Designing an antibody Fv against Knoellia subterranea exopolyphosphatase

This site on the exopolyphosphatase of Knoellia subterranea poses a problem of mixed chemistry. It is largely helical, with alanines and other nonpolar side chains among many acidic groups and several arginines and histidines. An antibody has to cover the nonpolar surface without leaving the nearby charges short of partners.

Target sequence: MLPGPTRATTEFVRGTAAVEAARSVDVGCVRISERHLTADPPTAEQIAAATADINAAIDEAASIVDLSGIATVVGLAGSITTITAQALDLTAYEPDRIHLAKLSPEAHRESALALLHATTTERAALGYMHPGRVDVIGAGALVWHEVLGRVLESSPDAQVVTSEHDILDGIALSCAE

Starting Fv: VH: QVQLVQSGAEVKKPGSSVKVSCKASGGGTWSIFLSWVRQAPGQGLEWMGWILMSLRAINYAQKFQGRVIITADESSNTAYMELNSLKSEDTAVYYCAKIKIVAQRGPEPVYSLYLDIWGQGTMVTVSS VL: DIVLTQTPLSLPVSLGDQASISCRSSQSLLNSGGSNLLHWYLQKPGQSPKLLIYKATNLESGVPDRFSGSGSGTDFTLKISRVEAEDLGVYFCSQTLNLTPMTFGAGTKLELK

All structures and outcomes here come from computation, and none has been checked at the bench. Numbering is sequential along each chain and follows no antibody scheme. Antibody residues are marked VH or VL, and unmarked residues belong to the target.

At the start, CDR-H2 lies against Ala44, Ile47, Ala48 and Leu113, with VH Arg56 paired to Glu110. CDR-H3 covers Ala49, Ala52 and Asp53, and CDR-H1 reaches Glu153. This Fv is the current lead until a design improves on it.

1. The first design combines VH T29I and VH G106R. In CDR-H1, VH Thr29 rests against Glu153, while VH Gly106 in CDR-H3 only grazes Arg35. The pair is predicted to weaken binding greatly. No reliable pose emerges, so the new contacts are unknown. An arginine near Arg35 could be repelled, but either replacement may be responsible.

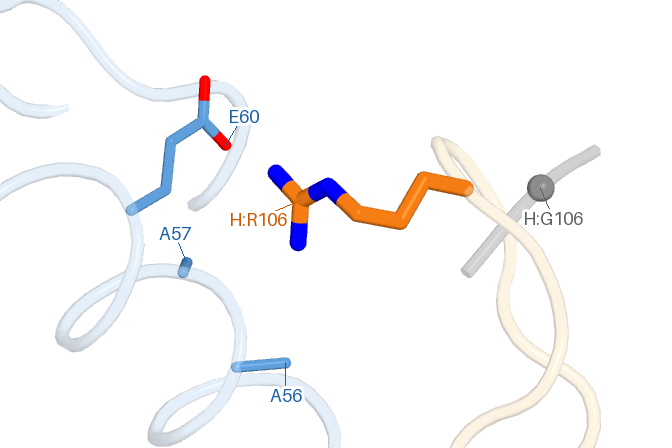
VH G106R, overlaid on the earlier pose, near Ala56, Ala57 and Glu60, with the old side chain gray, the new one orange and target residues blue. In every panel, a dashed line is a polar contact in that particular model; the text follows the consensus of the predictions, so the two can differ.

2. VH T29V is paired with VH R105Y. The threonine touches Glu153. The CDR-H3 arginine forms a salt bridge with Asp53, hydrogen-bonds to the Asp26 backbone and lies against Ala56, though it is also near the positive Arg35. This design is expected to reduce affinity, and its placement is uncertain. Tyrosine cannot supply the salt bridge, a plausible cost that is not separable from the effect of the valine.

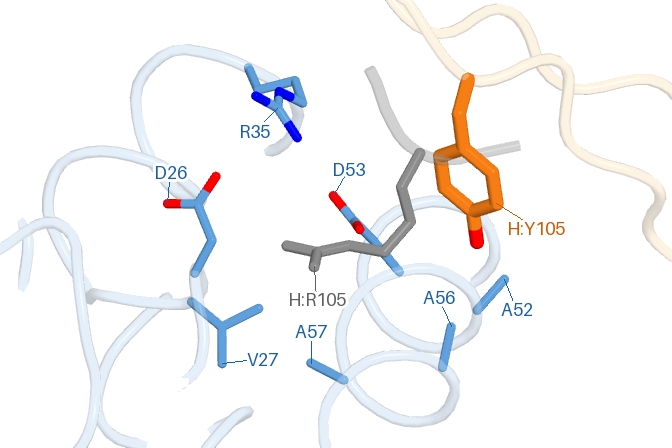
VH R105Y with Asp26, Arg35, Asp53 and Ala56.

3. VH S54L replaces a CDR-H2 serine that makes glancing contact with Arg109, Leu113 and His145. The replacement is predicted to be strongly deleterious, and the Fv finds no dependable pose. Light contact need not mean spare room, and leucine may be too large for this spot.

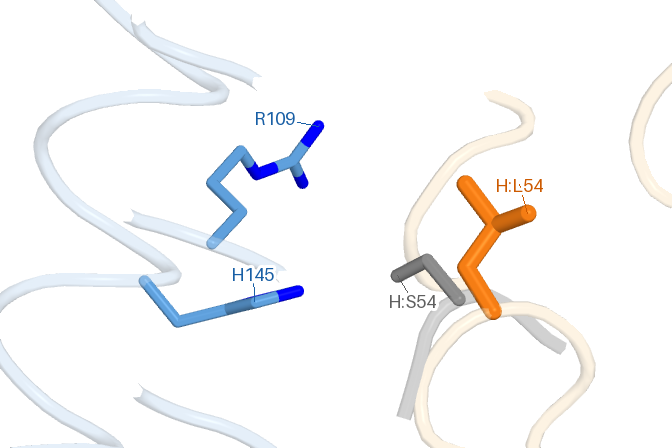
VH S54L beside Arg109 and His145.

4. Next come VH W30R and VH P109T. The CDR-H1 tryptophan brushes Glu153, and the CDR-H3 proline leans on Arg35. Together they are predicted to be neutral, so the current lead stays. VH Arg30 forms salt bridges with Asp59 and Glu153, and VH Thr109 hydrogen-bonds to Arg35 and Asp53. These gains may be offset by the new arginine's closeness to Arg150 or by the loss of proline's rigidity.

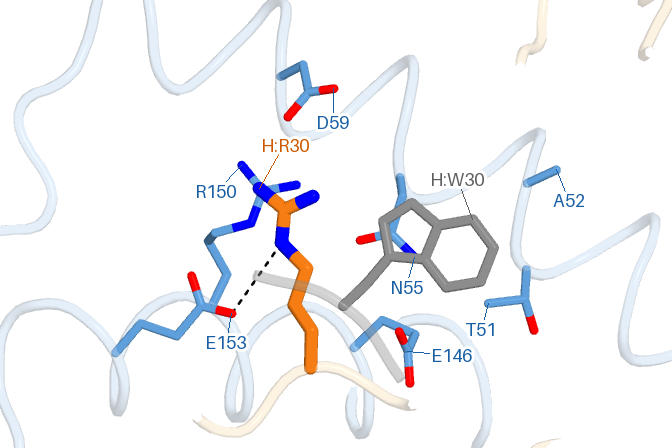
VH W30R with Asp59, Glu146, Arg150 and Glu153.

5. VH L55F alters a CDR-H2 leucine nestled among Ile47, Thr51, Leu113, Leu142 and His145, with its backbone hydrogen-bonded to His117. A large drop in affinity is expected, and the complex cannot be modelled with confidence. The pocket is mostly nonpolar, but it probably cannot take a rigid aromatic ring.

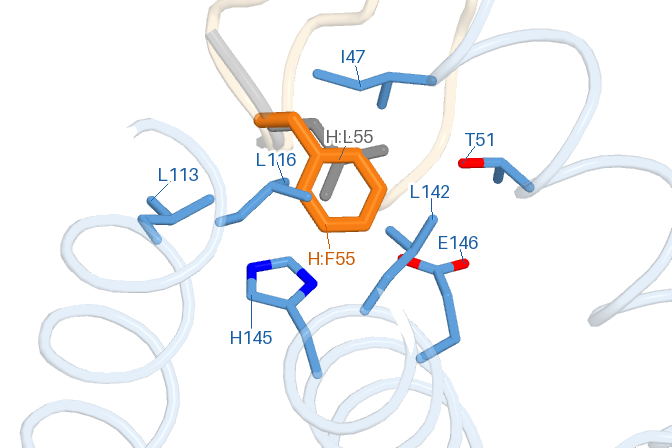
VH L55F among Ile47, Thr51, Leu113, Leu142 and His145.

6. In the same loop, VH L52P replaces a leucine that covers Ile47 and Ala48. Proline is predicted to weaken binding severely, leaving no trustworthy pose. It removes a backbone NH and restricts the chain, so it may distort CDR-H2 as well as give up nonpolar contact.

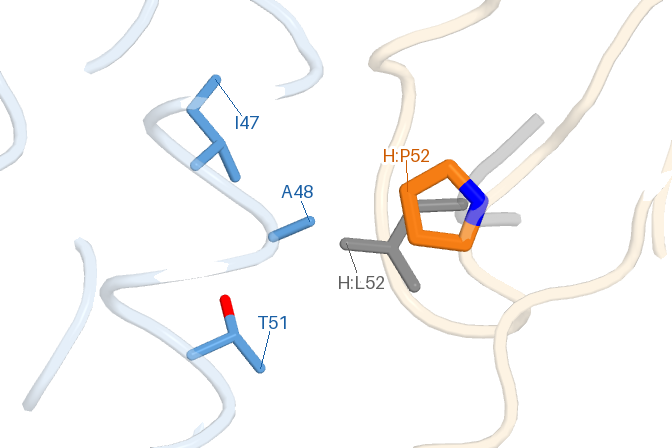
VH L52P next to Ile47, Ala48 and Thr51.

7. VH S54V returns to the serine at the edge of Arg109, Leu113 and His145. This replacement is predicted to be highly deleterious, again without a settled pose. Valine and leucine both add nonpolar bulk and remove the hydroxyl, which suggests that the position suits something small and polar.

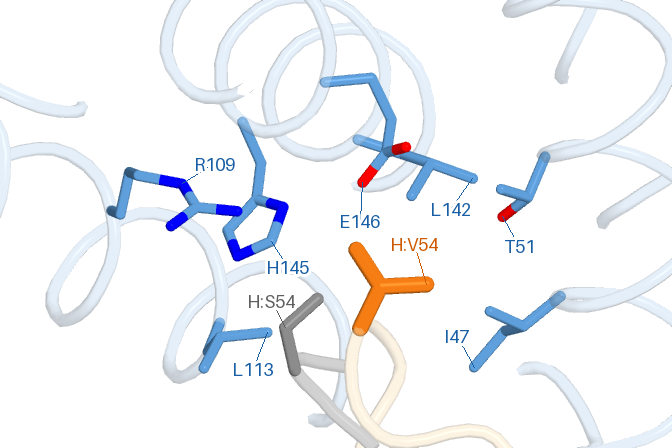
VH S54V, overlaid on the earlier pose, near Arg109, Leu113, His145 and Glu146.

8. VH W30F and VH S54A change two lightly engaged residues, the tryptophan by Glu153 and the serine by Arg109, Leu113 and His145. The combination is expected to reduce affinity, and the pose is too uncertain to read. Both side chains lose their hydrogen-bonding group near charged surface, but the effect cannot be assigned to either one.

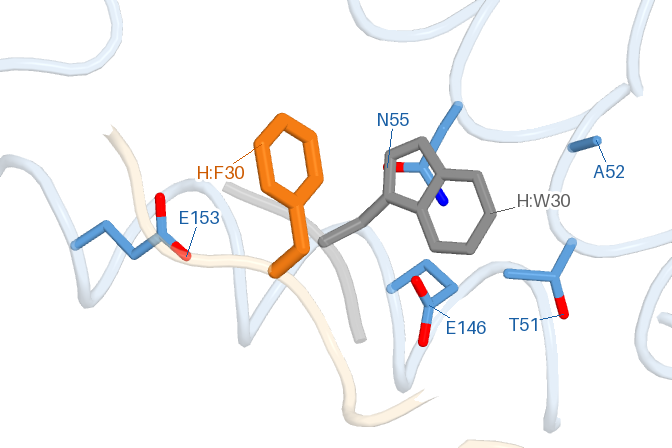
VH W30F, overlaid on the earlier pose, near Asn55, Glu146 and Glu153.

9. VH W30Y is combined with VH A103V. The tryptophan skims Glu153, and the CDR-H3 alanine just reaches Ala52. The design is predicted to strengthen binding and becomes the current lead, carrying both replacements forward. VH Tyr30 makes a backbone hydrogen bond to Glu153, and VH Val103 sits snugly against Ala52. Valine plausibly fills the space above that short side chain, while tyrosine may suit its polar surroundings. Their separate shares are unknown.

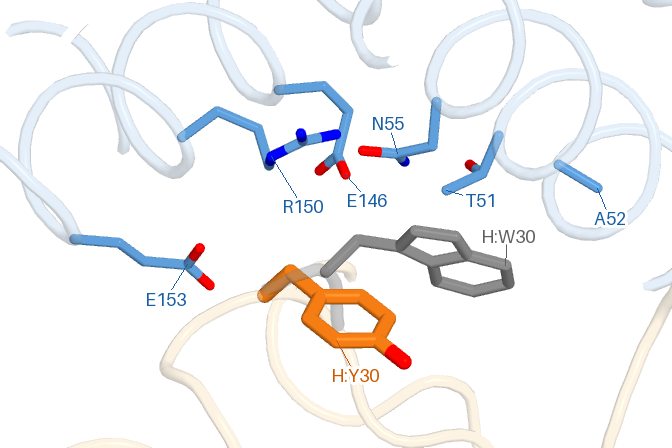
VH W30Y with Glu146, Arg150 and Glu153.

10. VH P109M replaces the proline resting on Arg35. Affinity is expected to fall sharply, and no credible pose results. Threonine was tolerated here in design 4, alongside another replacement, so proline may not be essential. The long methionine side chain more likely fits poorly.

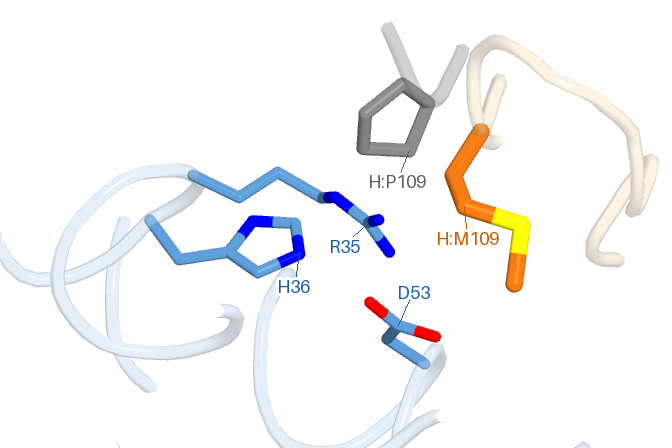
VH P109M near Arg35, His36 and Asp53.

11. This design joins VH G28R to VL T100S. The CDR-H1 glycine hardly reaches Glu153, and the CDR-L3 threonine has no persistent target contact. The pair is predicted to be beneficial, and both enter the current lead. VH Arg28 forms salt bridges with Asp59 and Glu153 despite lying against Arg150, and VL Ser100 hydrogen-bonds to Glu45. VH Tyr30 also gains contact and a hydrogen bond with Glu146, while VH Leu52 leaves Ile47. Better pairing of the target's carboxylates probably helps, though neither replacement is isolated.

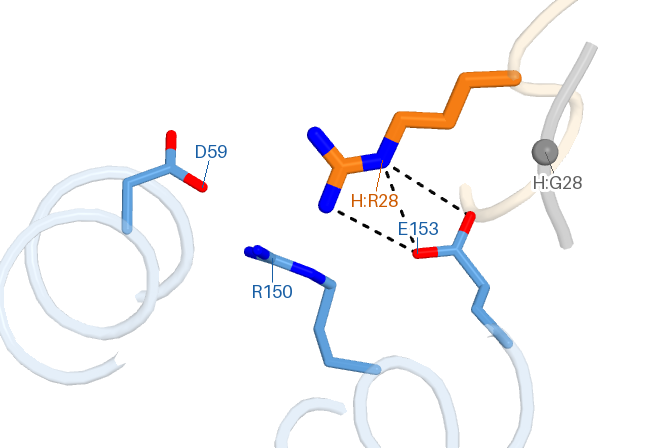
VH G28R with Asp59, Arg150 and Glu153.

12. VH S54G comes with VH R105Q. In the current lead, the serine's backbone hydrogen-bonds to His145. The arginine bridges to Asp53 and Glu60 and lies along Ala56 and Ala57, still near Arg35. These replacements are predicted to weaken binding. VH Gly54 keeps the backbone bond, but VH Gln105 retains only a faint touch on Ala56. The bond from VH Tyr30 to Glu146 and a salt bridge from framework VH Glu74 to Arg109 also disappear. Losing the charge at VH 105 is a likely cause, consistent with design 2, although glycine may also loosen CDR-H2.

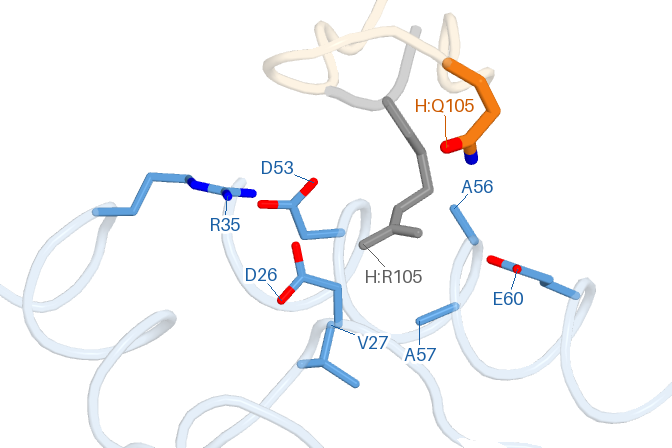
VH R105Q with Arg35, Asp53, Ala56, Ala57 and Glu60.

13. VH R28K and VH Y30G both fall in CDR-H1. The arginine pairs with Asp59 and Glu153. The tyrosine hydrogen-bonds to Arg109 and Glu146 and spreads over Glu146, Gly149, Arg150 and Glu153. The design is expected to reduce affinity substantially. VH Lys28 holds no lasting contact, VH Gly30 makes only a backbone bond to Glu153, and VH Arg105 slips off Ala57. Positive charge at VH 28 seems insufficient to hold this loop, at least once the neighboring ring is gone.

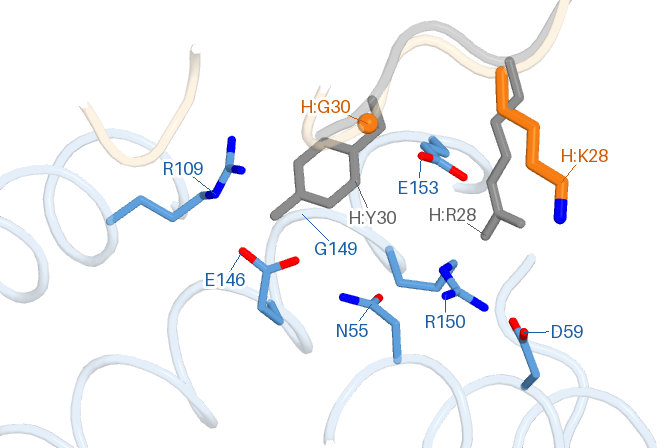
VH Y30G and VH R28K with Asp59, Arg109, Glu146, Arg150 and Glu153.

14. VH I58R replaces a CDR-H2 isoleucine in marginal contact with Ala44. It is predicted to be strongly deleterious. The arginine is just as marginal, and VL Leu99 gains contact with Glu45. These contacts do not explain the loss.

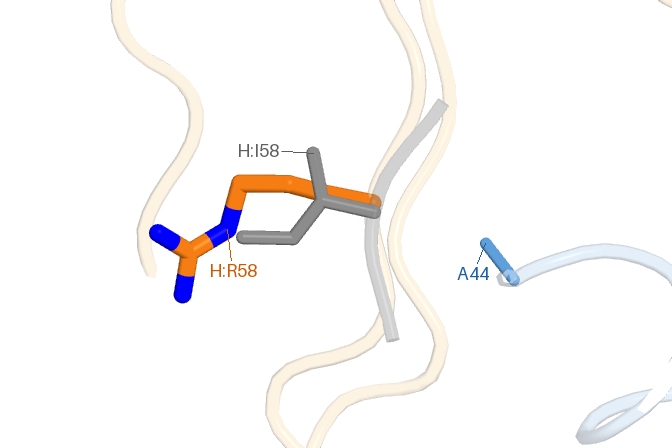
VH I58R near Ala44.

15. VH L55N revisits the leucine enclosed by Ile47, Thr51, Leu113, Leu142 and His145. This single replacement is expected to enhance affinity and joins the current lead. VH Asn55 gives up the leucine's nonpolar contacts, keeps the backbone bond to His117 and adds a hydrogen bond to Thr51. Next door, VH Ser54 now bonds to Glu146. Taken with the phenylalanine result, this suggests a tight pocket where a compact polar group lets the loop seat better.

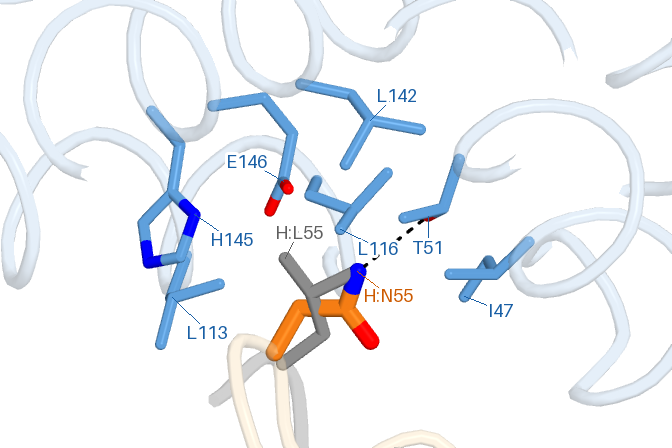
VH L55N among Ile47, Thr51, Leu113, His145 and Glu146.

16. VH Y30L is paired with VL L99Y. The tyrosine bonds to Arg109 and Glu146 and covers Glu146, Gly149 and Arg150, while the CDR-L3 leucine grazes Glu45. Binding is predicted to weaken. VH Leu30 touches Gly149 and Glu153 without hydrogen bonding, and VL Tyr99 settles against Glu45. New bonds from VH Ser31 to Glu146 and from VH Arg105 to the Asp26 backbone apparently do not compensate. The loss of the tyrosine's contacts may matter, but the VL replacement could also contribute.

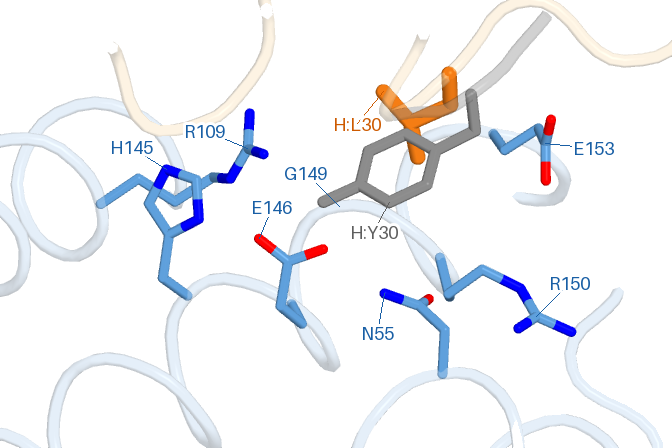
VH Y30L with Arg109, Glu146, Gly149, Arg150 and Glu153.

17. VH Y30K is combined with VH S31Y. The tyrosine again starts out bonded to Arg109 and Glu146, and the serine lightly touches Thr51, Asn55 and Glu146. The net effect is predicted to be neutral, and the current lead is retained. VH Lys30 contacts Gly149 and Glu153, with a backbone bond to the latter, but sits near the positive Arg109. VH Tyr31 lies against Thr51 and Asn55, and VH Ser54 loses its bond to Glu146. The new ring may make up for the one removed.

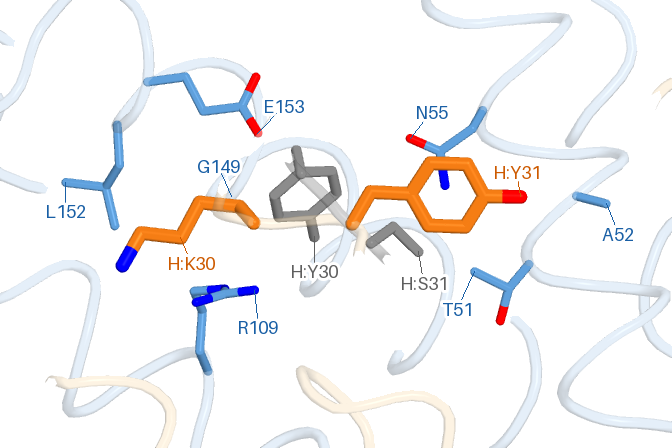
VH Y30K and VH S31Y with Thr51, Asn55, Arg109, Gly149 and Glu153.

The best overall is design 15, which carries VH G28R, W30Y, L55N and A103V together with VL T100S. It is predicted to bind far more strongly than the starting Fv, although confidence in its modelled interface is only moderate.

Final Fv: VH: QVQLVQSGAEVKKPGSSVKVSCKASGGRTYSIFLSWVRQAPGQGLEWMGWILMSNRAINYAQKFQGRVIITADESSNTAYMELNSLKSEDTAVYYCAKIKIVVQRGPEPVYSLYLDIWGQGTMVTVSS VL: DIVLTQTPLSLPVSLGDQASISCRSSQSLLNSGGSNLLHWYLQKPGQSPKLLIYKATNLESGVPDRFSGSGSGTDFTLKISRVEAEDLGVYFCSQTLNLSPMTFGAGTKLELK

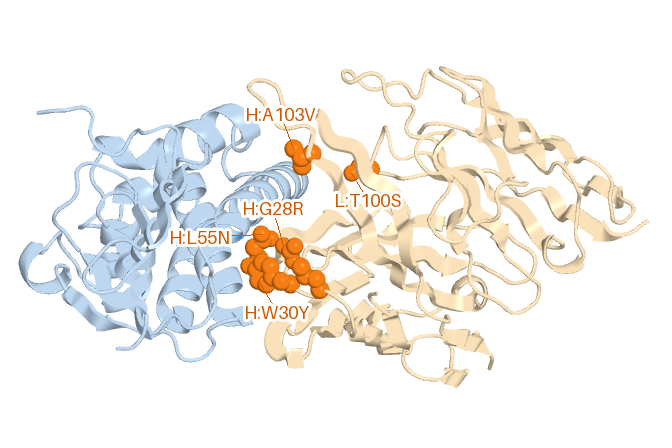
The final complex, with the target pale blue, the Fv pale orange and side chains that differ from the start as orange spheres.

For this target, the predictions favor a nonpolar center surrounded by well-matched polar groups. VH Phe33, Trp50, Leu52, Ala57, Ile101, Val103 and Tyr111 cover the helical face from Ala44 to Ala52. Around it, arginines at VH 28, 56 and 105 meet Asp59, Glu110 and the Asp26, Asp53 and Glu60 cluster, respectively. VH Glu74 pairs with Arg109, and VL Ser100 with Glu45. Several of these positions were never varied, so their roles rest on modelled contacts alone.

Tyrosine is favored at VH 30, where it offers both a ring and bonds to Arg109 and Glu146, though arginine and lysine hold level in paired replacements. The clearest preferences lie in CDR-H2, with a small serine at VH 54 near His145 and Glu146, and a compact asparagine at VH 55 bonding to Thr51. The predictions argue against nonpolar bulk at VH 54, phenylalanine at VH 55, proline at VH 52, arginine at VH 58 and methionine at VH 109. More tentatively, since those replacements came in pairs, they also disfavor removing the charge at VH 105 or stripping VH Arg28 and Tyr30 together.